Interface review of a minibinder against NikR

The target is NikR, a CopG-family transcriptional regulator from Thermoproteaceae; the sequence used may cover just one domain. Its binding site consists of an exposed strand, a neighboring helix and the loop between them.

Target sequence: MGRVRRVSLAIDEDLLKAIDEAMVRVGEVNRSRFINTLISNAIAEQAAGAGGRVFSLVIVMYDHEFGDTEKYVTDIQHEFRDVIRVVTHTHVTDRDCIEVIHAMGDYERIQELTKRLTAIRRGIKYIKVTNIPIPTVS

Starting binder sequence: RRRYYAYVRLEQPGKGVVYVRFPRRPDDPEYEELKREAFEVARQIAKLLGWKNAKLEFKVVEEER

The predicted pose of the binder on its target:
């Protein structure tokens, strides 16, 4: 363990219970180390791949019958075809579609893709982006 | 300008349909790799969903924008 500082935190009782259960499932006995790992992974995910290349999963749920939402989603994907590998499309209700966009390319280009999708607004019910940095070592 | 994409349609009769698509033309250097990737993704989805009698079809679409 590197340099540490002691801090006091108020944490939801239900969340602490969930943390303890998760620790058992993976065989971790050190709560501080487990929590540090969770925080490290969350921060790394948010900053993942900035300035470099990433593989990203862009998950979008949208109402395919609301206005032109489906058309805008499809048009944006066509515009960003340079970084899109495959897209899975599933109907989850009569109106709702989930698409999982598998994207690979420069972080900034993929951030632009996600900003364009978010800008559709009302027809988009959910969007989540997970970036995985692509190693630059050959 | 026309939209172009290809897709794998995964269907389990009586259960549902999933599409795996990619927006590339056959002359794209990555086309064959992406086609293989689309089929592999579709097969993995069928496996995860327990779709034992799943049907896979490959189709190409060209649409006006």

All structures and binding outcomes here are computed predictions, with nothing measured.

The binder has 65 residues, and every residue named with a higher number belongs to the target. Its second strand pairs with the target strand through backbone hydrogen bonds from Y19 to H89 and from R21 to V87. Between them, V20 rests against target V86 and T88. Binder R3 meets the target helix, P23 and R24 meet the loop, and E30, E33 and E37 on the binder helix form salt bridges with target R85. Each variant is made from, and compared with, the best design so far, called the parent.

The binder bearing V20->W is predicted to stick to the target less well than the parent. Valine fits against target V86 and T88 in the middle of the paired strand, whereas with tryptophan the binder has no reliable placement. The indole is probably too large for this space, and V20 stays.

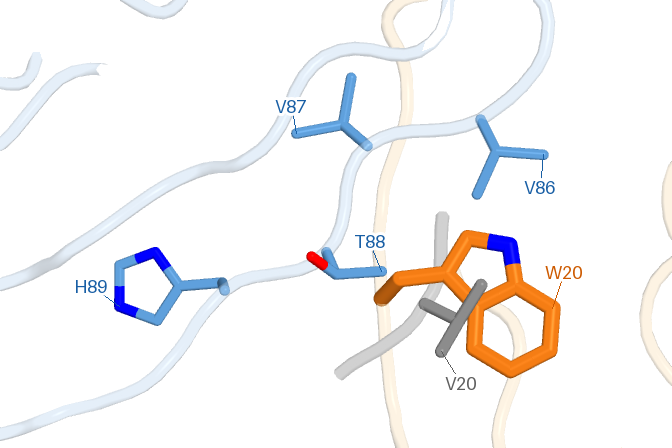
V20->W beside target V86, V87, T88 and H89, with the old side chain gray, the new one orange and target residues blue. Only one of the repeated predictions is pictured each time, with dashes for its possible hydrogen bonds; some don't hold up in repeat predictions, and the text doesn't count them.

I'd call Y19->E with R65->K neutral for predicted binding. Glutamate gives up the ring's packing against target H89 but keeps the backbone hydrogen bond, and binder R21 loses its packing against V87. At the binder's C terminus, a glancing contact moves from target D75 to K71. The backbone pairing may matter more than the ring at position 19. Neither edit is kept.

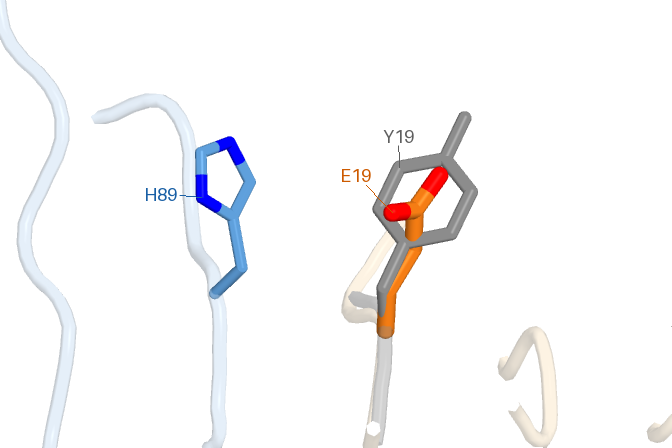
Y19->E beside target H89.

The variant with P23->N and R24->K is about the same as the parent in modelled binding. In this binder loop, asparagine keeps proline's contact with target R81 but loses I84. Lysine only grazes R81, where arginine donates hydrogen bonds to the backbones of R81 and I84. Those bonds appear dispensable here, and the parent is unchanged.

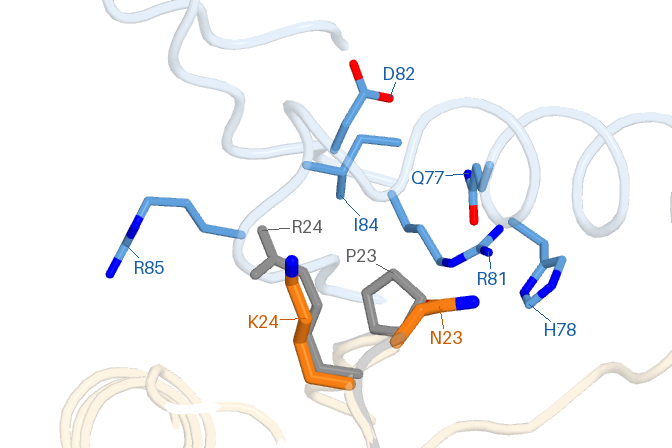
P23->N and R24->K near target R81, D82 and I84.

With V20->L and R24->E, the binder is expected to hold the target less well than the parent. It has no dependable bound arrangement in which to trace the old strand and loop contacts. Leucine may fit target V86 and T88 less neatly than valine, and glutamate cannot donate arginine's hydrogen bonds to the target backbone. Either could be responsible, and both are dropped.

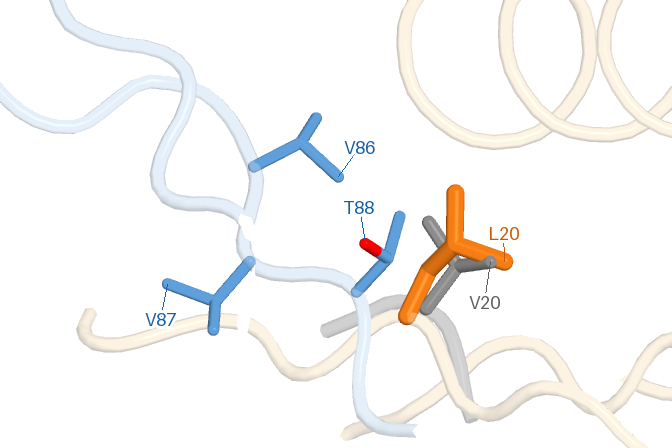
V20->L beside target V86, V87 and T88.

I'd rate R3->K with E63->D a draw for computed binding. On the binder's first strand, lysine preserves the salt bridge to target D75 and the packing against H78, while trading contact with T74 for packing against D75. One flexible cation apparently substitutes for another. Position 63, on the third strand, makes no lasting target contact either way. The parent stays.

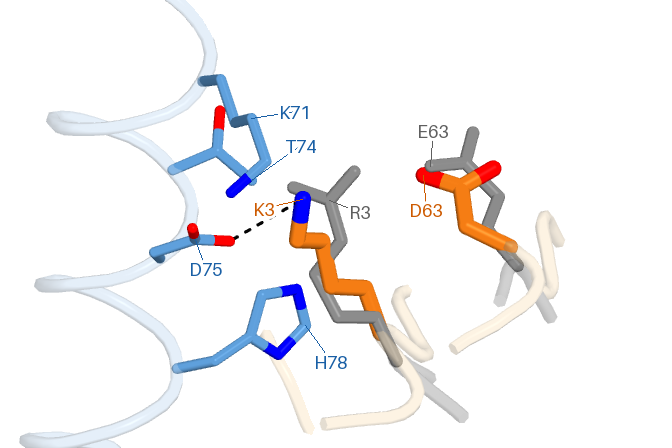
R3->K and E63->D with target K71, T74, D75 and H78.

The variant with V20->D and L34->W is a weaker predicted binder than the parent and is set aside. In the parent, V20 lies against target V86 and T88, and the helix residue L34 against target R85; the variant cannot be placed with confidence. Burying a carboxylate in place of valine is likely costly, though the bulky tryptophan could also interfere.

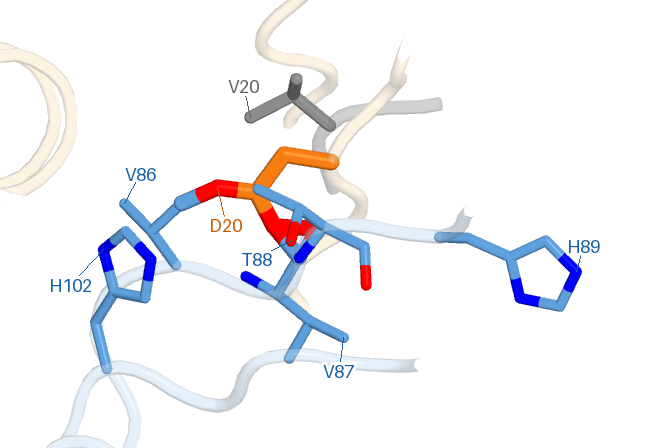
V20->D near target V86, T88 and H102.

The binder bearing R3->F and V17->Q is predicted to stick better than the parent. Phenylalanine gives up the salt bridge to target D75 but still packs against T74 and H78, a surface that may suit a flat ring. Neighboring binder Y4 now packs against target H78 and R81 and hydrogen-bonds to R81, while E30 loses its bridge to R85. On the second strand, Q17 loses valine's faint contact with target H89. F3 looks the likelier cause, though it is not tested alone. Both edits enter the new parent.

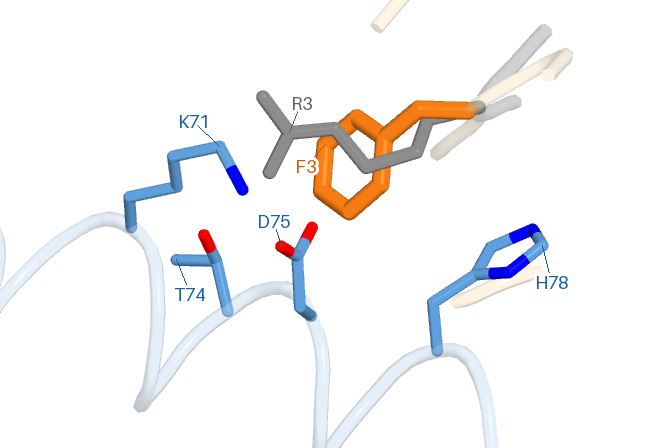
R3->F beside target T74, D75 and H78.

I'd call Y4->W with R24->W a heavy loser for predicted binding. The parent uses Y4 against target H78 and R81, and R24 against the backbones of R81 and I84, but the variant finds no convincing position. Two indoles may crowd the region around R81, with no way to divide the blame. Both edits are discarded.

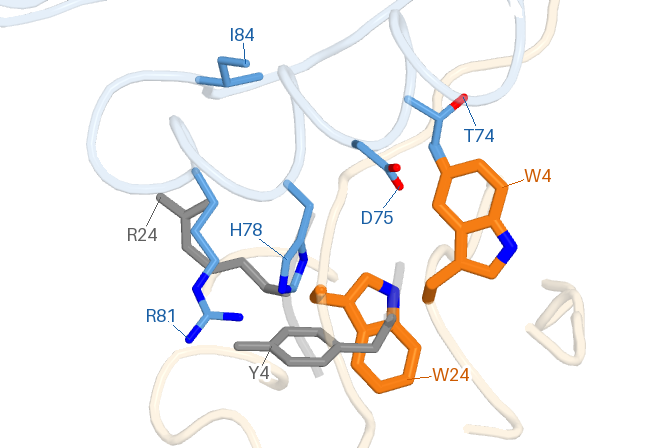
Y4->W and R24->W near target H78, R81 and I84.

The Y4->R variant is a far weaker binder than the parent in the prediction, and its placement is again uncertain. This single edit shows that position 4 matters. Arginine removes the ring lying against target H78 and R81 and brings a positive charge near R81, so lost packing and repulsion are both plausible causes. Y4 stays.

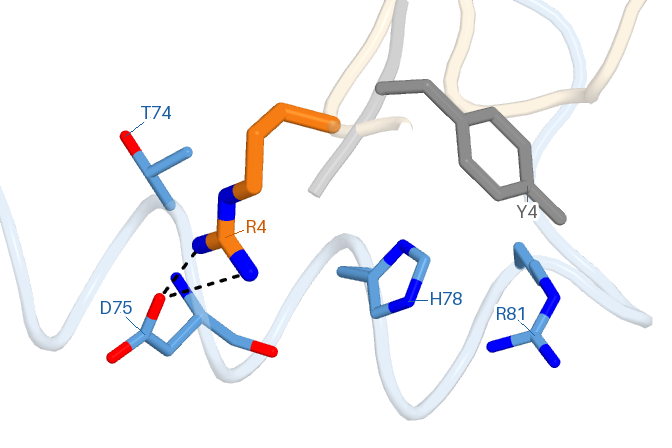
Y4->R near target H78 and R81.

The binder bearing P23->Y and I45->H is predicted to grip the target far better than the parent. Where proline touches target R81 and I84, tyrosine packs against Q77, H78 and R81 and hydrogen-bonds to Q77. Nearby, binder R24 shifts a hydrogen bond from the backbone of target I84 to that of D82 and packs there too. Binder Y4 exchanges its packing for a backbone hydrogen bond to H78. Position 45, on the binder helix, only brushes target T88 before and after, so the contacts point to tyrosine's reach and polar tip without isolating them. Both edits are carried forward.

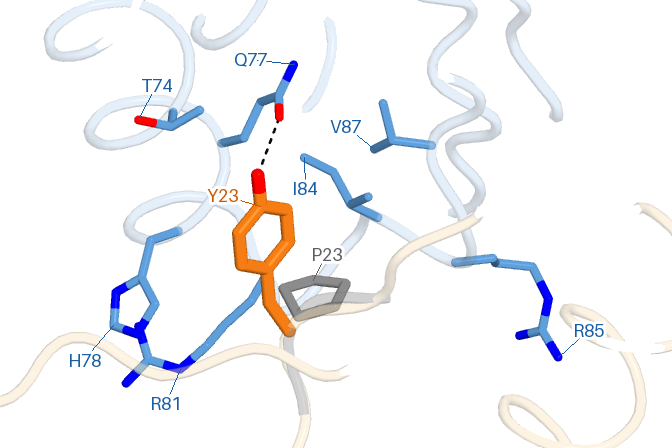
P23->Y among target Q77, H78, R81 and I84.

I'd judge V41->L with R65->E a large loss for modelled binding. In this parent, R65 has a hydrogen bond to target T74 and a salt bridge to D75. Glutamate loses both and may be repelled by D75. Leucine on the binder helix packs against target T88, which valine only skims, while binder E37 loses contact with V86 and R24 stops packing against D82. Charge reversal and added bulk could each contribute, and neither edit is kept.

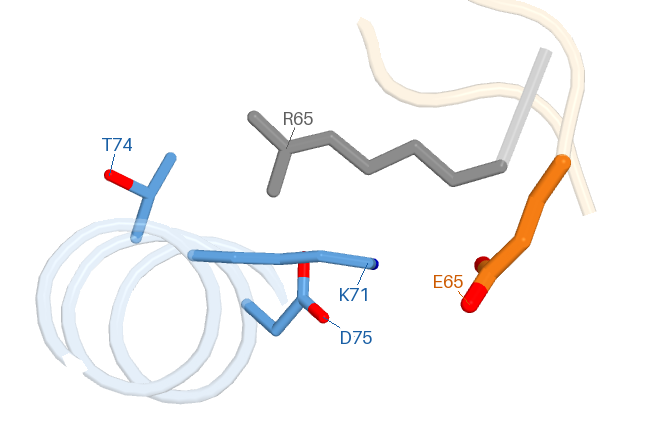
R65->E near target K71, T74 and D75.

The variant with Y4->L and R21->Q is a far weaker predicted binder than the parent. The backbone hydrogen bonds at both positions survive, but glutamine loses arginine's salt bridge to target E99, hydrogen bond to Q77 and packing against V87. Binder R24, E37 and R65 also lose contacts. A shorter, neutral side chain seems unable to span Q77 and E99, although removing the Y4 ring may hurt too. The parent stands.

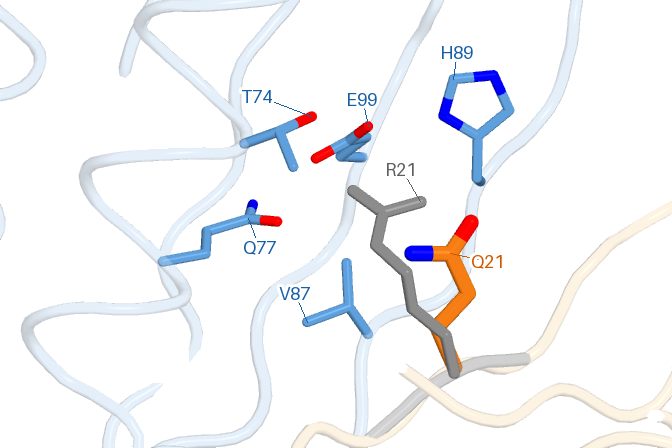
R21->Q with target Q77, V87 and E99.

With R21->I and A38->Y, the binder is expected to stick far less well than the parent, and no trustworthy complex emerges. Isoleucine cannot supply arginine's polar contacts with target Q77 and E99. Tyrosine may also be too big for the binder helix at position 38, where alanine just reaches target V86. Both edits are dropped.

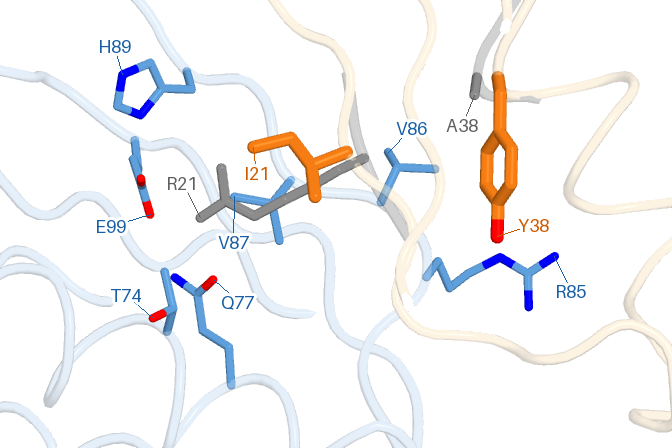
R21->I and A38->Y laid onto the parent's pose, with target Q77, V86, V87 and E99.

I'd call V60->P a winner for predicted binding, and it joins the parent. This position on the binder's third strand has no persistent target contact as either residue. Elsewhere, binder Y4 regains its packing against target H78 and R81, while R24 lets go of D82. Proline restricts the backbone and might adjust the sheet, but the contacts do not establish why it helps.

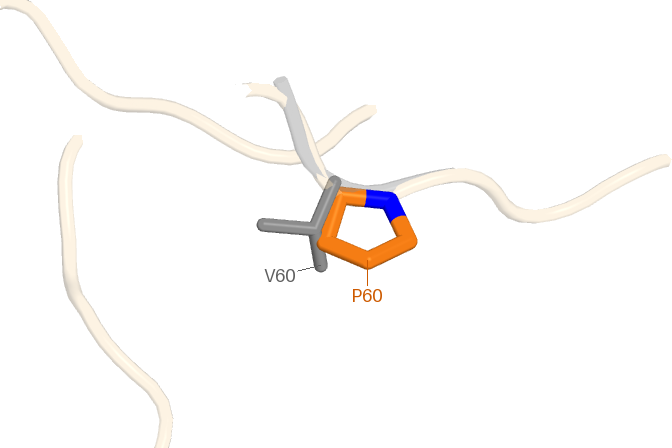
V60->P, with no target residue close enough to be drawn.

The variant with A38->L and R65->T is computed to be a far weaker binder than the parent. Leucine turns alanine's slight touch on target V86 into packing, but threonine loses arginine's bonds to target T74 and D75. As with the earlier pairing of a larger helix residue and a loss of R65, either crowding or the missing salt bridge could explain the result. Neither edit is retained.

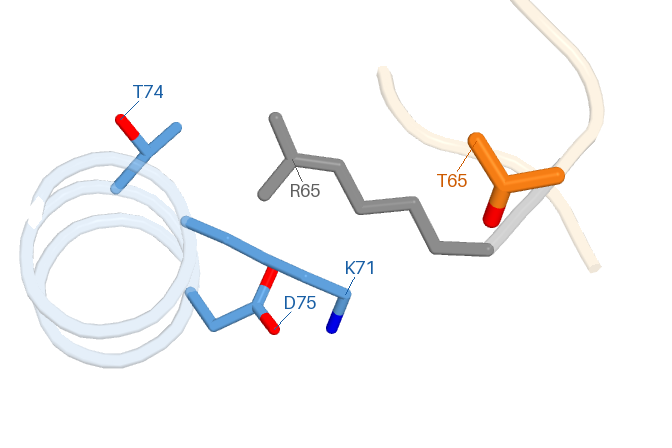
R65->T near target K71, T74 and D75.

The binder bearing Q17->L and R21->K is predicted to hold on less well than the parent. Position 17 only grazes target T90 in either form. Lysine keeps the pairing and packing with target V87 and the salt bridge to E99, but loses the hydrogen bond to Q77. This suggests that charge alone is not enough, and that arginine's broad guanidinium group serves both partners. The parent is kept.

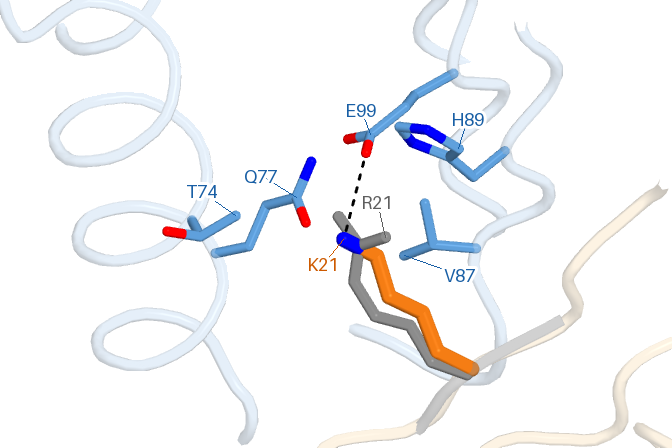
R21->K with target Q77, V87 and E99.

I'd call F3->R with Y23->F a loser for modelled binding. Arginine restores the salt bridge to target D75 but loses packing against T74. F23 still lies against target Q77 and H78 and trades R81 for V87, but has no hydroxyl to bond with Q77. Binder Y4 loses its hydrogen bonds and its packing against H78. Binder R21 gains contact with target H89, and R24 bonds to the D82 backbone but approaches the like charge of R85. The effects of the two edits cannot be separated, and neither is adopted.

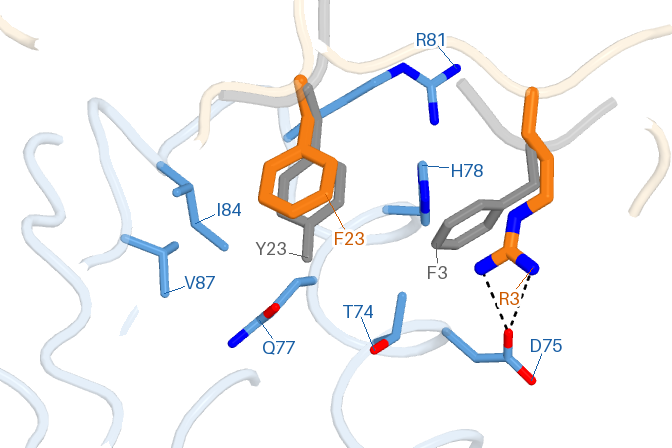
Y23->F and F3->R with target T74, D75, Q77, H78, R81 and V87.

The best design carries R3->F, V17->Q, P23->Y, I45->H and V60->P. It is predicted to bind far better than the starting design, with a confidently modelled interface.

Final binder sequence: RRFYYAYVRLEQPGKGQVYVRFYRRPDDPEYEELKREAFEVARQHAKLLGWKNAKLEFKPVEEER

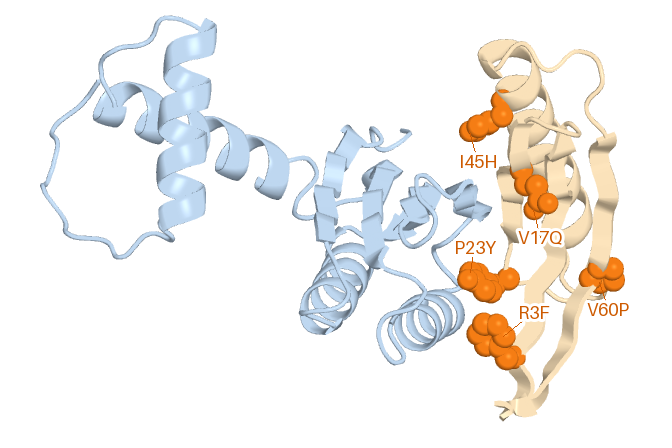
The whole final complex, with the target pale blue, the binder pale orange and side chains that differ from the start as orange spheres.

The predictions favor a binder strand paired with target V87 and H89, carrying a compact valine at position 20 against V86 and T88 and an arginine at 21 to reach both Q77 and E99. Beside that strand, they favor aromatic side chains: F3 against target T74 and H78, Y4 against H78 and R81, and Y23 with its hydrogen bond to Q77. Complementary charges complete the modelled interface, with binder R1 and R65 at target D75, and binder E30, E33 and E37 around target R85, where L34 also packs. Proline at 60 is favored despite lying away from the target.

The changes to avoid are larger or charged residues at binder position 20, replacements for Y4 or R21, loss of the positive charge at 24 or 65, and extra bulk at 38 or 41. Of these, only V20->W and Y4->R are tested alone, so the other cautions are inferred from paired edits. The side chains at binder positions 19 and 63 appear more forgiving.